# Designing a minibinder for a Penicillium cyanovirin-N domain-containing protein

The target is a cyanovirin-N domain-containing protein from Penicillium.

Target sequence: MAFQKTACGVHLDAQPGATTLIATCNNDEGSGLETALVLDDYLGNEDGHLTWGGHGFSQKARNMSVSSEGPNHDPILHVDLAGPDGKYTTSDIDLAEHIANIDGELVVLPL

Starting binder: QSEEERALEAKRFFRERRGISFEDFVRRFREGGPSEEAIAEELRTFARALRRAGKRSLQKIFYKLFLKLLAQ

Modelled complex:
């Protein structure tokens, strides 16, 4: 859902268990609206891997960032997650896979 | 205004504009097996209606209600 094409200032407010995606999203009138989405409501940690449909991914997380990657400026979340053995592994996810900008608000569409 | 009050207002606005209850509409929409793109377009359609009526503050609760019912 390429929300980054109509947004700027995409970043994280890192709070364990409540990490929030923040962006300025254009509404249908072209005005930029600051909006936020709590990612821990939609992303989980399954054995050290980011998973859509889970929750609480950032409870045991390190080195979180969002980068703009590729020709489409895909918003890739990078994070080190604790696995079941307590070891941290790097996991990535394309936030635009299920996140859309709907008239200036960030929305996770059904999985 | 509480989240419950905003939810009731959003449902009233939907009924007034579409002529059927919000719950009936979403149930029928869900039964059609909509794609993510179809879901996004419905949300944008109603978001435009809310904005034109000066009711932008209801967008978030409307999205939450729509998506919650869609997932049932």
């Amino acid at each position: 859902m390429a929300f980054q094409k109509t947004a700027c200032g995409v970043h994280l407010d890192a709070q364990p268990g409540a990490t929030t995606l923040i962006a300025t999203c254009n509404n249908d009138e072209g005005s930029g609206l600051e909006t936020a989405l709590v990612l821990d409501d939609y992303l989980g940690n399954e054995d050290g891997h980011l998973t859509w449909g889970g929750h609480g991914f950032s409870q045991k997380a390190r080195n979180m960032s969002v980068s703009s990657e590729g020709p489409n400026h895909d918003p890739i979340l990078h994070v080190d997650l604790a696995g079941p053995d307590g070891k941290y592994t790097t996991s990535d996810i394309d936030l635009a896979e299920h996140i859309a900008n709907i008239d200036g608000e960030l929305v996770v569409l059904p999985l | 205004q509480s989240e419950e009050e905003r939810a009731l207002e959003a449902k009233r606005f939907f009924r007034e504009r579409r002529g059927i209850s919000f719950e009936d509409f979403v149930r029928r929409f869900r039964e059609g097996g909509p794609s993510e793109e179809a879901i996004a377009e419905e949300l944008r359609t109603f978001a435009r209606a809310l904005r034109r009526a000066g009711k932008r503050s209801l967008q978030k609760i409307f999205y939450k209600l729509f998506l919650k019912l869609l997932a049932q």

All structures and effects described here are computed predictions, not measurements.

## Helices 3 and 4 and the acidic patch

Q: Binder R51, on helix 3, forms salt bridges with target E29 and D103. How does R51G compare with the starting design, the first parent?

A: It probably underperforms, so the parent stays. No reliable pose emerges, plausibly because glycine cannot pair with either acid and may loosen the helix.

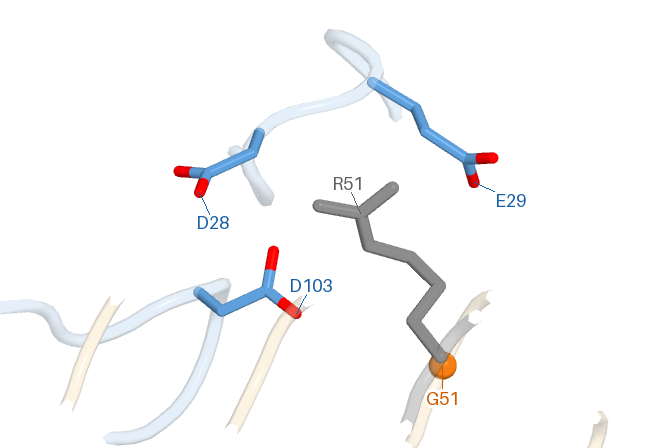
R51G overlaid on the parent's pose near target D28, E29 and D103, with the old side chain gray, the new orange and target residues blue. In every panel, a dashed line is a polar contact in that particular model; some don't hold up in repeat predictions, and the text doesn't count them.

Q: Binder A47 rests against target D103, while binder R51 and R56 both pair with target E29 and D103. Does A47G/R51K/R56L bind less well?

A: Yes, far less well in the prediction, and its placement is uncertain. Weaker charge pairing could be responsible, though this step isolates no mutation.

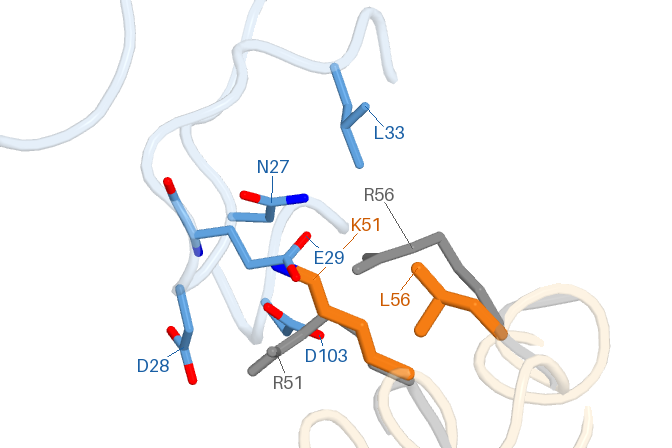
R51K and R56L overlaid on the parent's pose near target D28, E29, L33 and D103.

Q: Binder E36 hydrogen-bonds to target H98 and touches L109; binder K60 lies against target E105. Does E36Y/K60Y reduce affinity?

A: Yes, predicted affinity falls sharply. Either ring may be too bulky, but there is no dependable pose to show it.

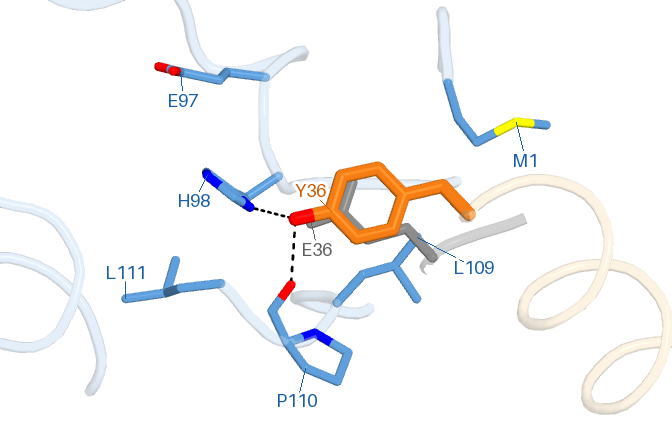
E36Y near target M1, H98, L109 and P110.

Q: Binder A40 grazes target I102 and L109, binder R51 bridges the acids, and binder Q59 hydrogen-bonds to target D103. Which way does binding move with A40W/R51K/Q59K?

A: Steeply downward, as modelled, with no settled pose. Crowding by tryptophan or disturbed bonding around target D103 could contribute.

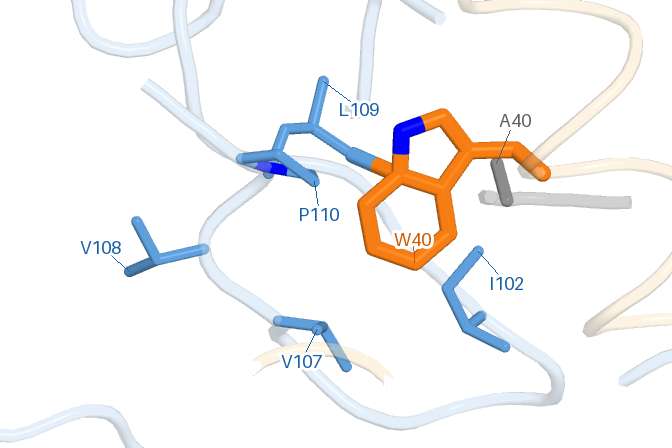
A40W near target I102, V107 and L109.

Q: Binder Y63, on helix 4, hydrogen-bonds to the target's I102 backbone and contacts I102, E105 and V107; binder R51 holds its salt bridges. How does R51Y/Y63R affect recognition?

A: Predicted recognition suffers badly, and no convincing complex forms. The pair may both weaken charge pairing and put a charge against nonpolar side chains.

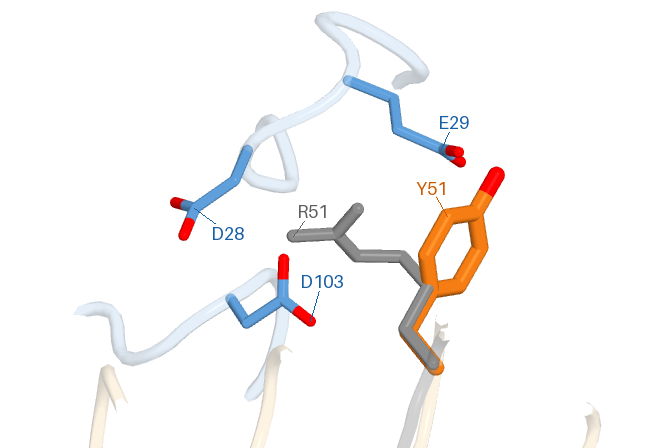
R51Y overlaid on the parent's pose near target D28, E29 and D103.

Q: Binder A47 and R51 both contact target D103. If I introduce A47S/R51Y, does binding go down?

A: Yes, a large drop is predicted, leaving the pose unresolved. Losing arginine's charge is a likely factor, although serine may contribute.

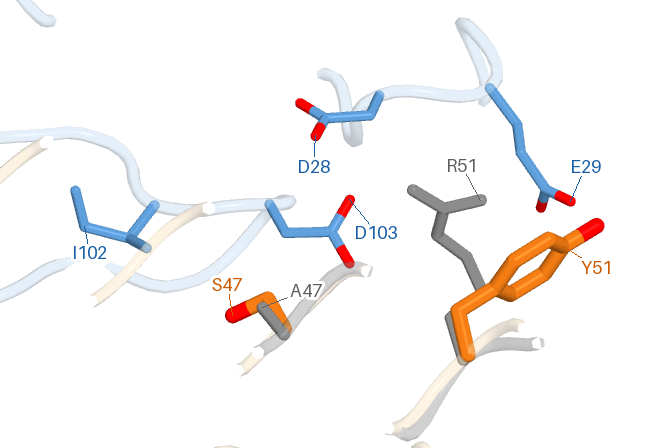
A47S/R51Y overlaid on the parent's pose near target D28, E29, I102 and D103.

## Helix 3 and the target's chain ends

Q: Binder E36 hydrogen-bonds to target H98 and leans on L109. How does E36L compare with the parent?

A: It probably outperforms it by a wide margin, and becomes the parent. Leucine nestles against target M1, L109 and P110, suggesting a better fit to this nonpolar surface. Binder R48 gains packing with target D28 and binder R56 a salt bridge to target E105, while binder A47 eases off target D103.

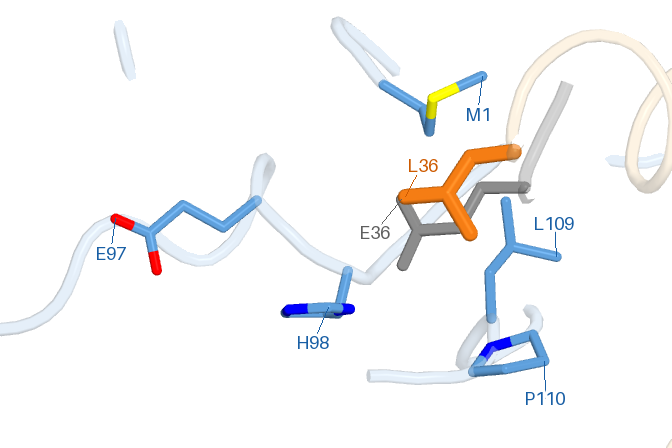
E36L near target M1, H98, L109 and P110.

Q: Binder A47 now only brushes target I102 and D103. Does A47H bind less well?

A: Yes, much less well by prediction, with no trustworthy pose. There may be too little room for a ring.

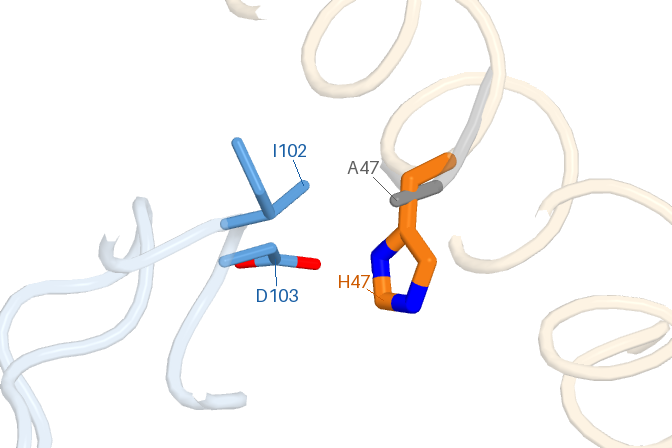
A47H near target I102 and D103.

Q: Binder L36 touches target M1, L109 and P110. Does L36F reduce affinity?

A: Yes, computed affinity falls. Phenylalanine contacts target H98, A100 and L109, while binder I39 shifts from target P110 to L109. The larger side chain seems to displace the neighbouring packing.

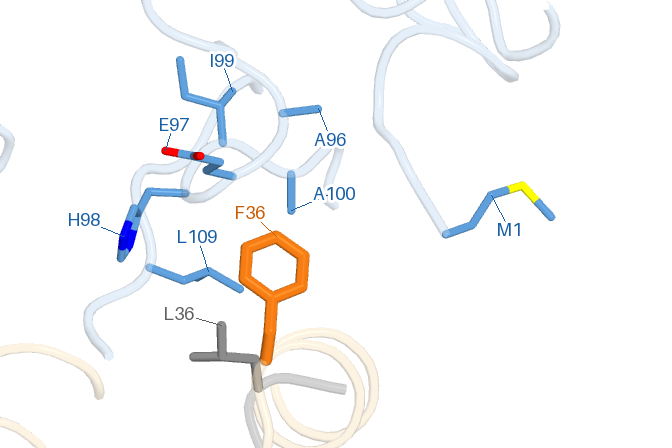
L36F near target M1, H98, A100 and L109.

Q: Binder E37 lies against target M1, and binder K60 against target E105. Which way does binding move with E37L/K60A?

A: Downward, in the prediction. Leucine keeps the contact with target M1, but alanine hardly reaches target E105. That loss may explain the result, though neither mutation is tested alone.

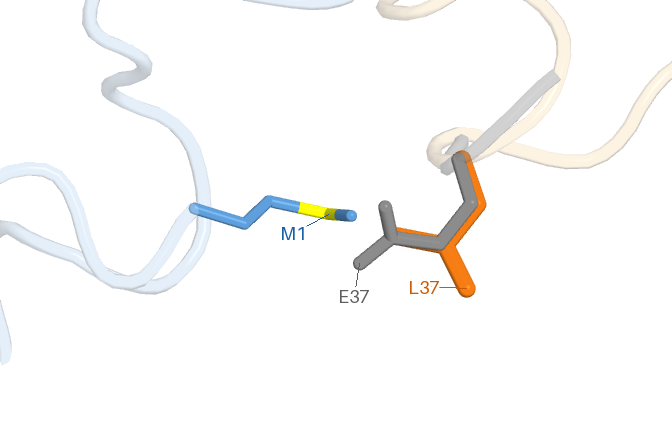
E37L beside target M1.

## Around target I102 and L109

Q: Binder R44 and Y63 hydrogen-bond to the target backbone at N101 and I102 respectively, and both touch I102. What does R44K/Y63L do to recognition?

A: Predicted recognition improves, and both mutations carry forward. The hydrogen bonds disappear, but lysine still touches target I102 and leucine covers target I102, E105 and V107. Binder L67 gains target V107 and binder L70 gains target P110, while binder R56 loses its bridge to target E105. Better packing may outweigh the lost polar bonds.

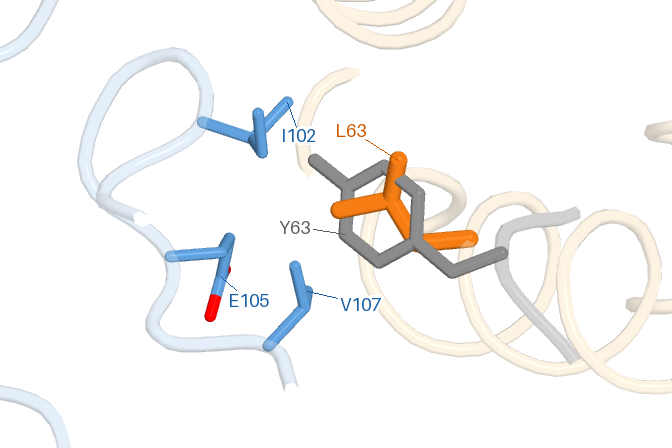
Y63L near target I102, E105 and V107.

Q: Binder A47 skims target I102 and D103, binder L67 contacts target V107, L109 and P110, and binder L70 also meets that proline. If I introduce A47Q/L67I/L70E, does binding go down?

A: Yes, modelled binding plunges and the pose becomes uncertain. Crowding, altered branching and a charge beside proline are all possible causes.

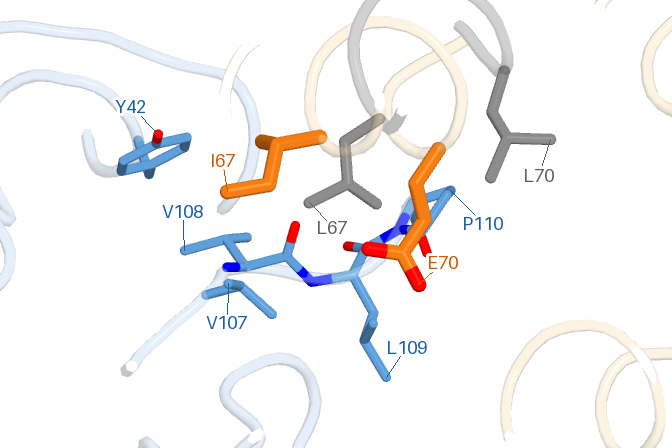
L67I and L70E overlaid on the parent's pose near target V107, L109 and P110.

Q: Binder A10 and F13, on helix 1, make no lasting target contact, and binder A40 grazes target M1, I102 and L109. How does A10M/F13L/A40K compare with the parent?

A: It probably does better, and becomes the parent. Lysine lies against target I102 and L109, presumably using its hydrocarbon stem. Binder R52 gains a salt bridge to target E29 and binder K60 a hydrogen bond to target T35, while some contacts with target M1 and P110 lapse. The helix 1 mutations could also help indirectly.

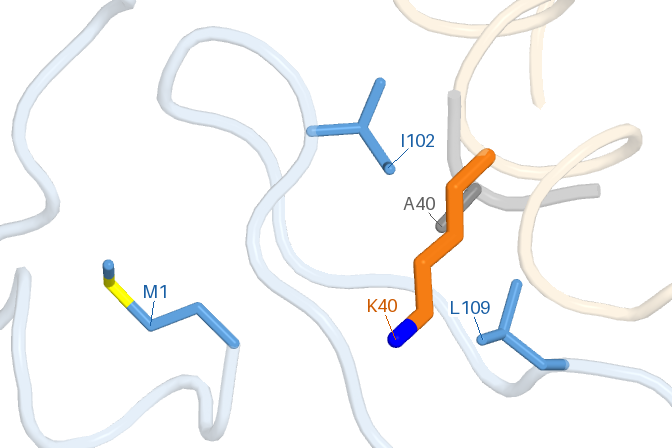
A40K near target M1, I102 and L109.

Q: Binder L36 now rests only on target L109. Does L36D bind less well?

A: No, it is expected to bind about as well, and the parent keeps leucine. Aspartate still touches target L109; contacts with target A100 and P110 appear elsewhere as the bond to target T35 goes. In this parent, modest size may matter more here than hydrophobicity.

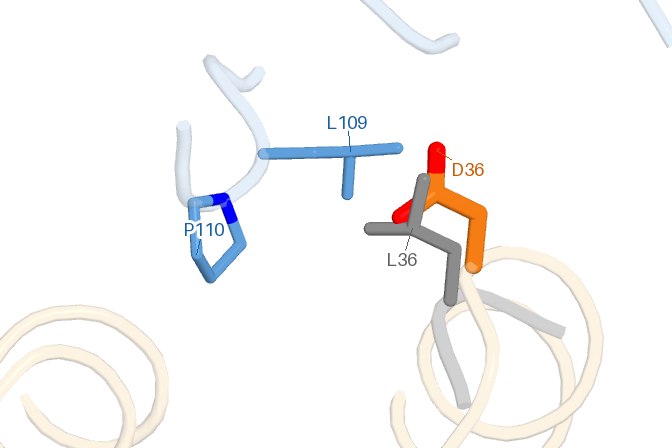
L36D near target L109 and P110.

## Around target D103 and E29

Q: Binder L43 sits against target I102, and binder Q59 hydrogen-bonds to target D103. Does L43V/Q59R reduce affinity?

A: Yes, predicted affinity drops greatly, without a clear pose. Valine may fall short of its partner, or arginine may be too long despite its complementary charge.

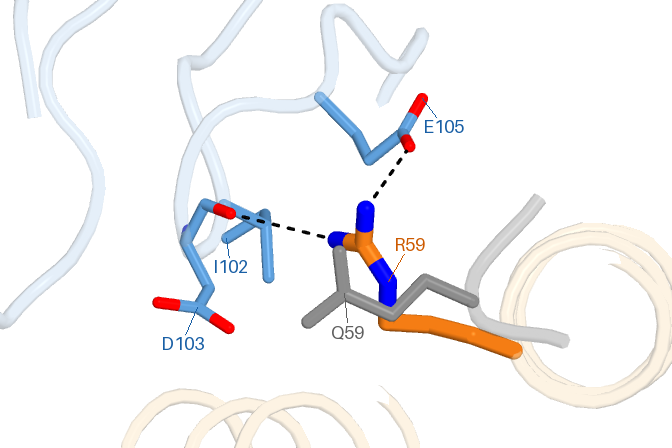
Q59R near target I102, D103 and E105.

Q: Binder R51 contacts target N27, E29 and D103, and binder L63 covers target I102, E105 and V107. Which way does binding move with R51Y/L63R?

A: Far downward, as computed, with no reliable placement. The same two residues again fare poorly together, perhaps by disrupting both salt bridges and nonpolar packing.

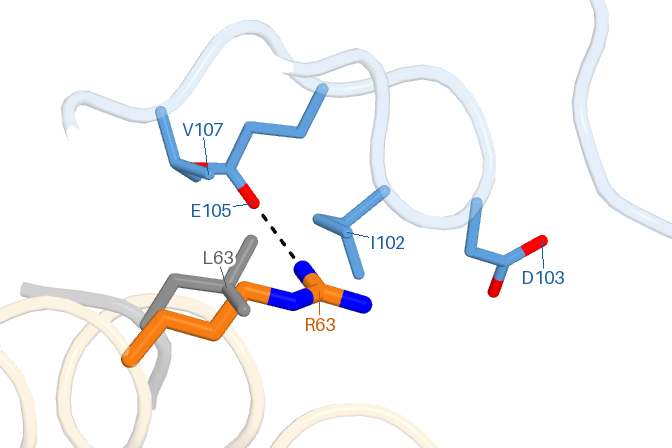
L63R near target I102, D103, E105 and V107.

Q: Binder R51 touches target N27 and bridges target E29 and D103. How does R51N affect recognition?

A: Predicted recognition suffers severely. Asparagine manages only a hydrogen bond to target E29, and the losses elsewhere include binder R52's bridge to that acid. This site appears to need arginine's charge and reach.

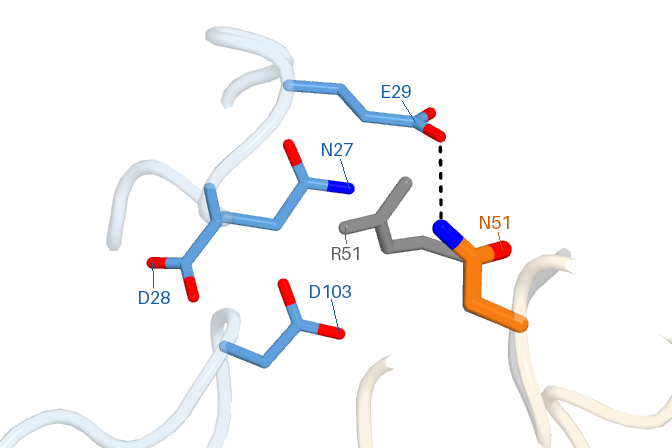
R51N near target N27, D28, E29 and D103.

Q: Binder R51 pairs with target E29 and D103 in the unchanged parent. If I introduce R51E, does binding go down?

A: Yes, it is predicted to drop heavily, and no credible pose remains. Both target acids probably repel glutamate.

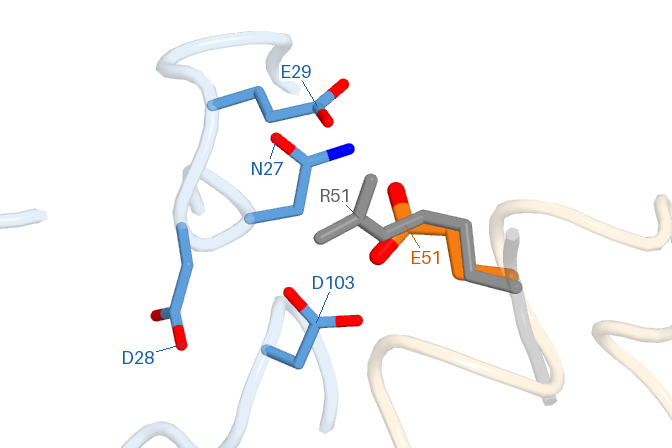
R51E overlaid on the parent's pose near target N27, D28, E29 and D103.

## The whole interface

The best design carries A10M/F13L/E36L/A40K/R44K/Y63L and is predicted to bind far better than the start.

Final binder: QSEEERALEMKRLFRERRGISFEDFVRRFREGGPSLEAIKEELKTFARALRRAGKRSLQKIFLKLFLKLLAQ

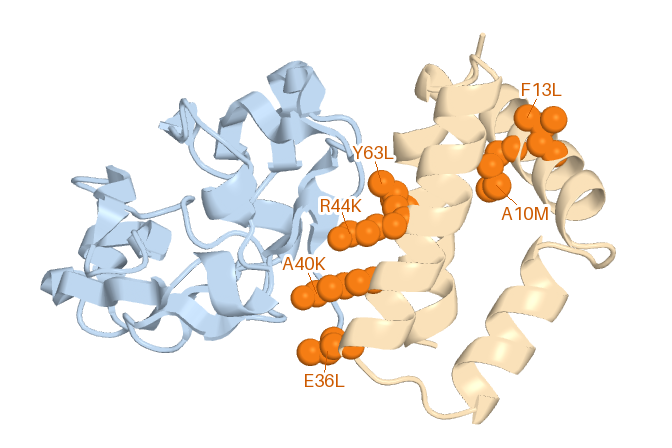
The final complex, with the target pale blue, the binder pale orange and side chains that differ from the start as orange spheres.

The predictions favor positive side chains facing target D28, E29 and D103. Binder R51 has the clearest support, since every lone replacement fares worse. Binder R48 and R52 add salt bridges, while binder Q59 and K60 supply hydrogen bonds, though their individual worth is untested.

Against target I102, V107, L109 and P110, the predictions favor aliphatic packing from binder I39, L43, L63 and L67, alongside lysines at 40 and 44. At binder position 36, leucine gives the largest predicted gain, although aspartate roughly matches it in the final background.

They disfavor neutral or acidic replacements for binder R51, aromatic rings at 36 and bulk at 47. Tryptophan at 40, basic residues at 59 and arginine at 63 also look risky, but appear only alongside other mutations.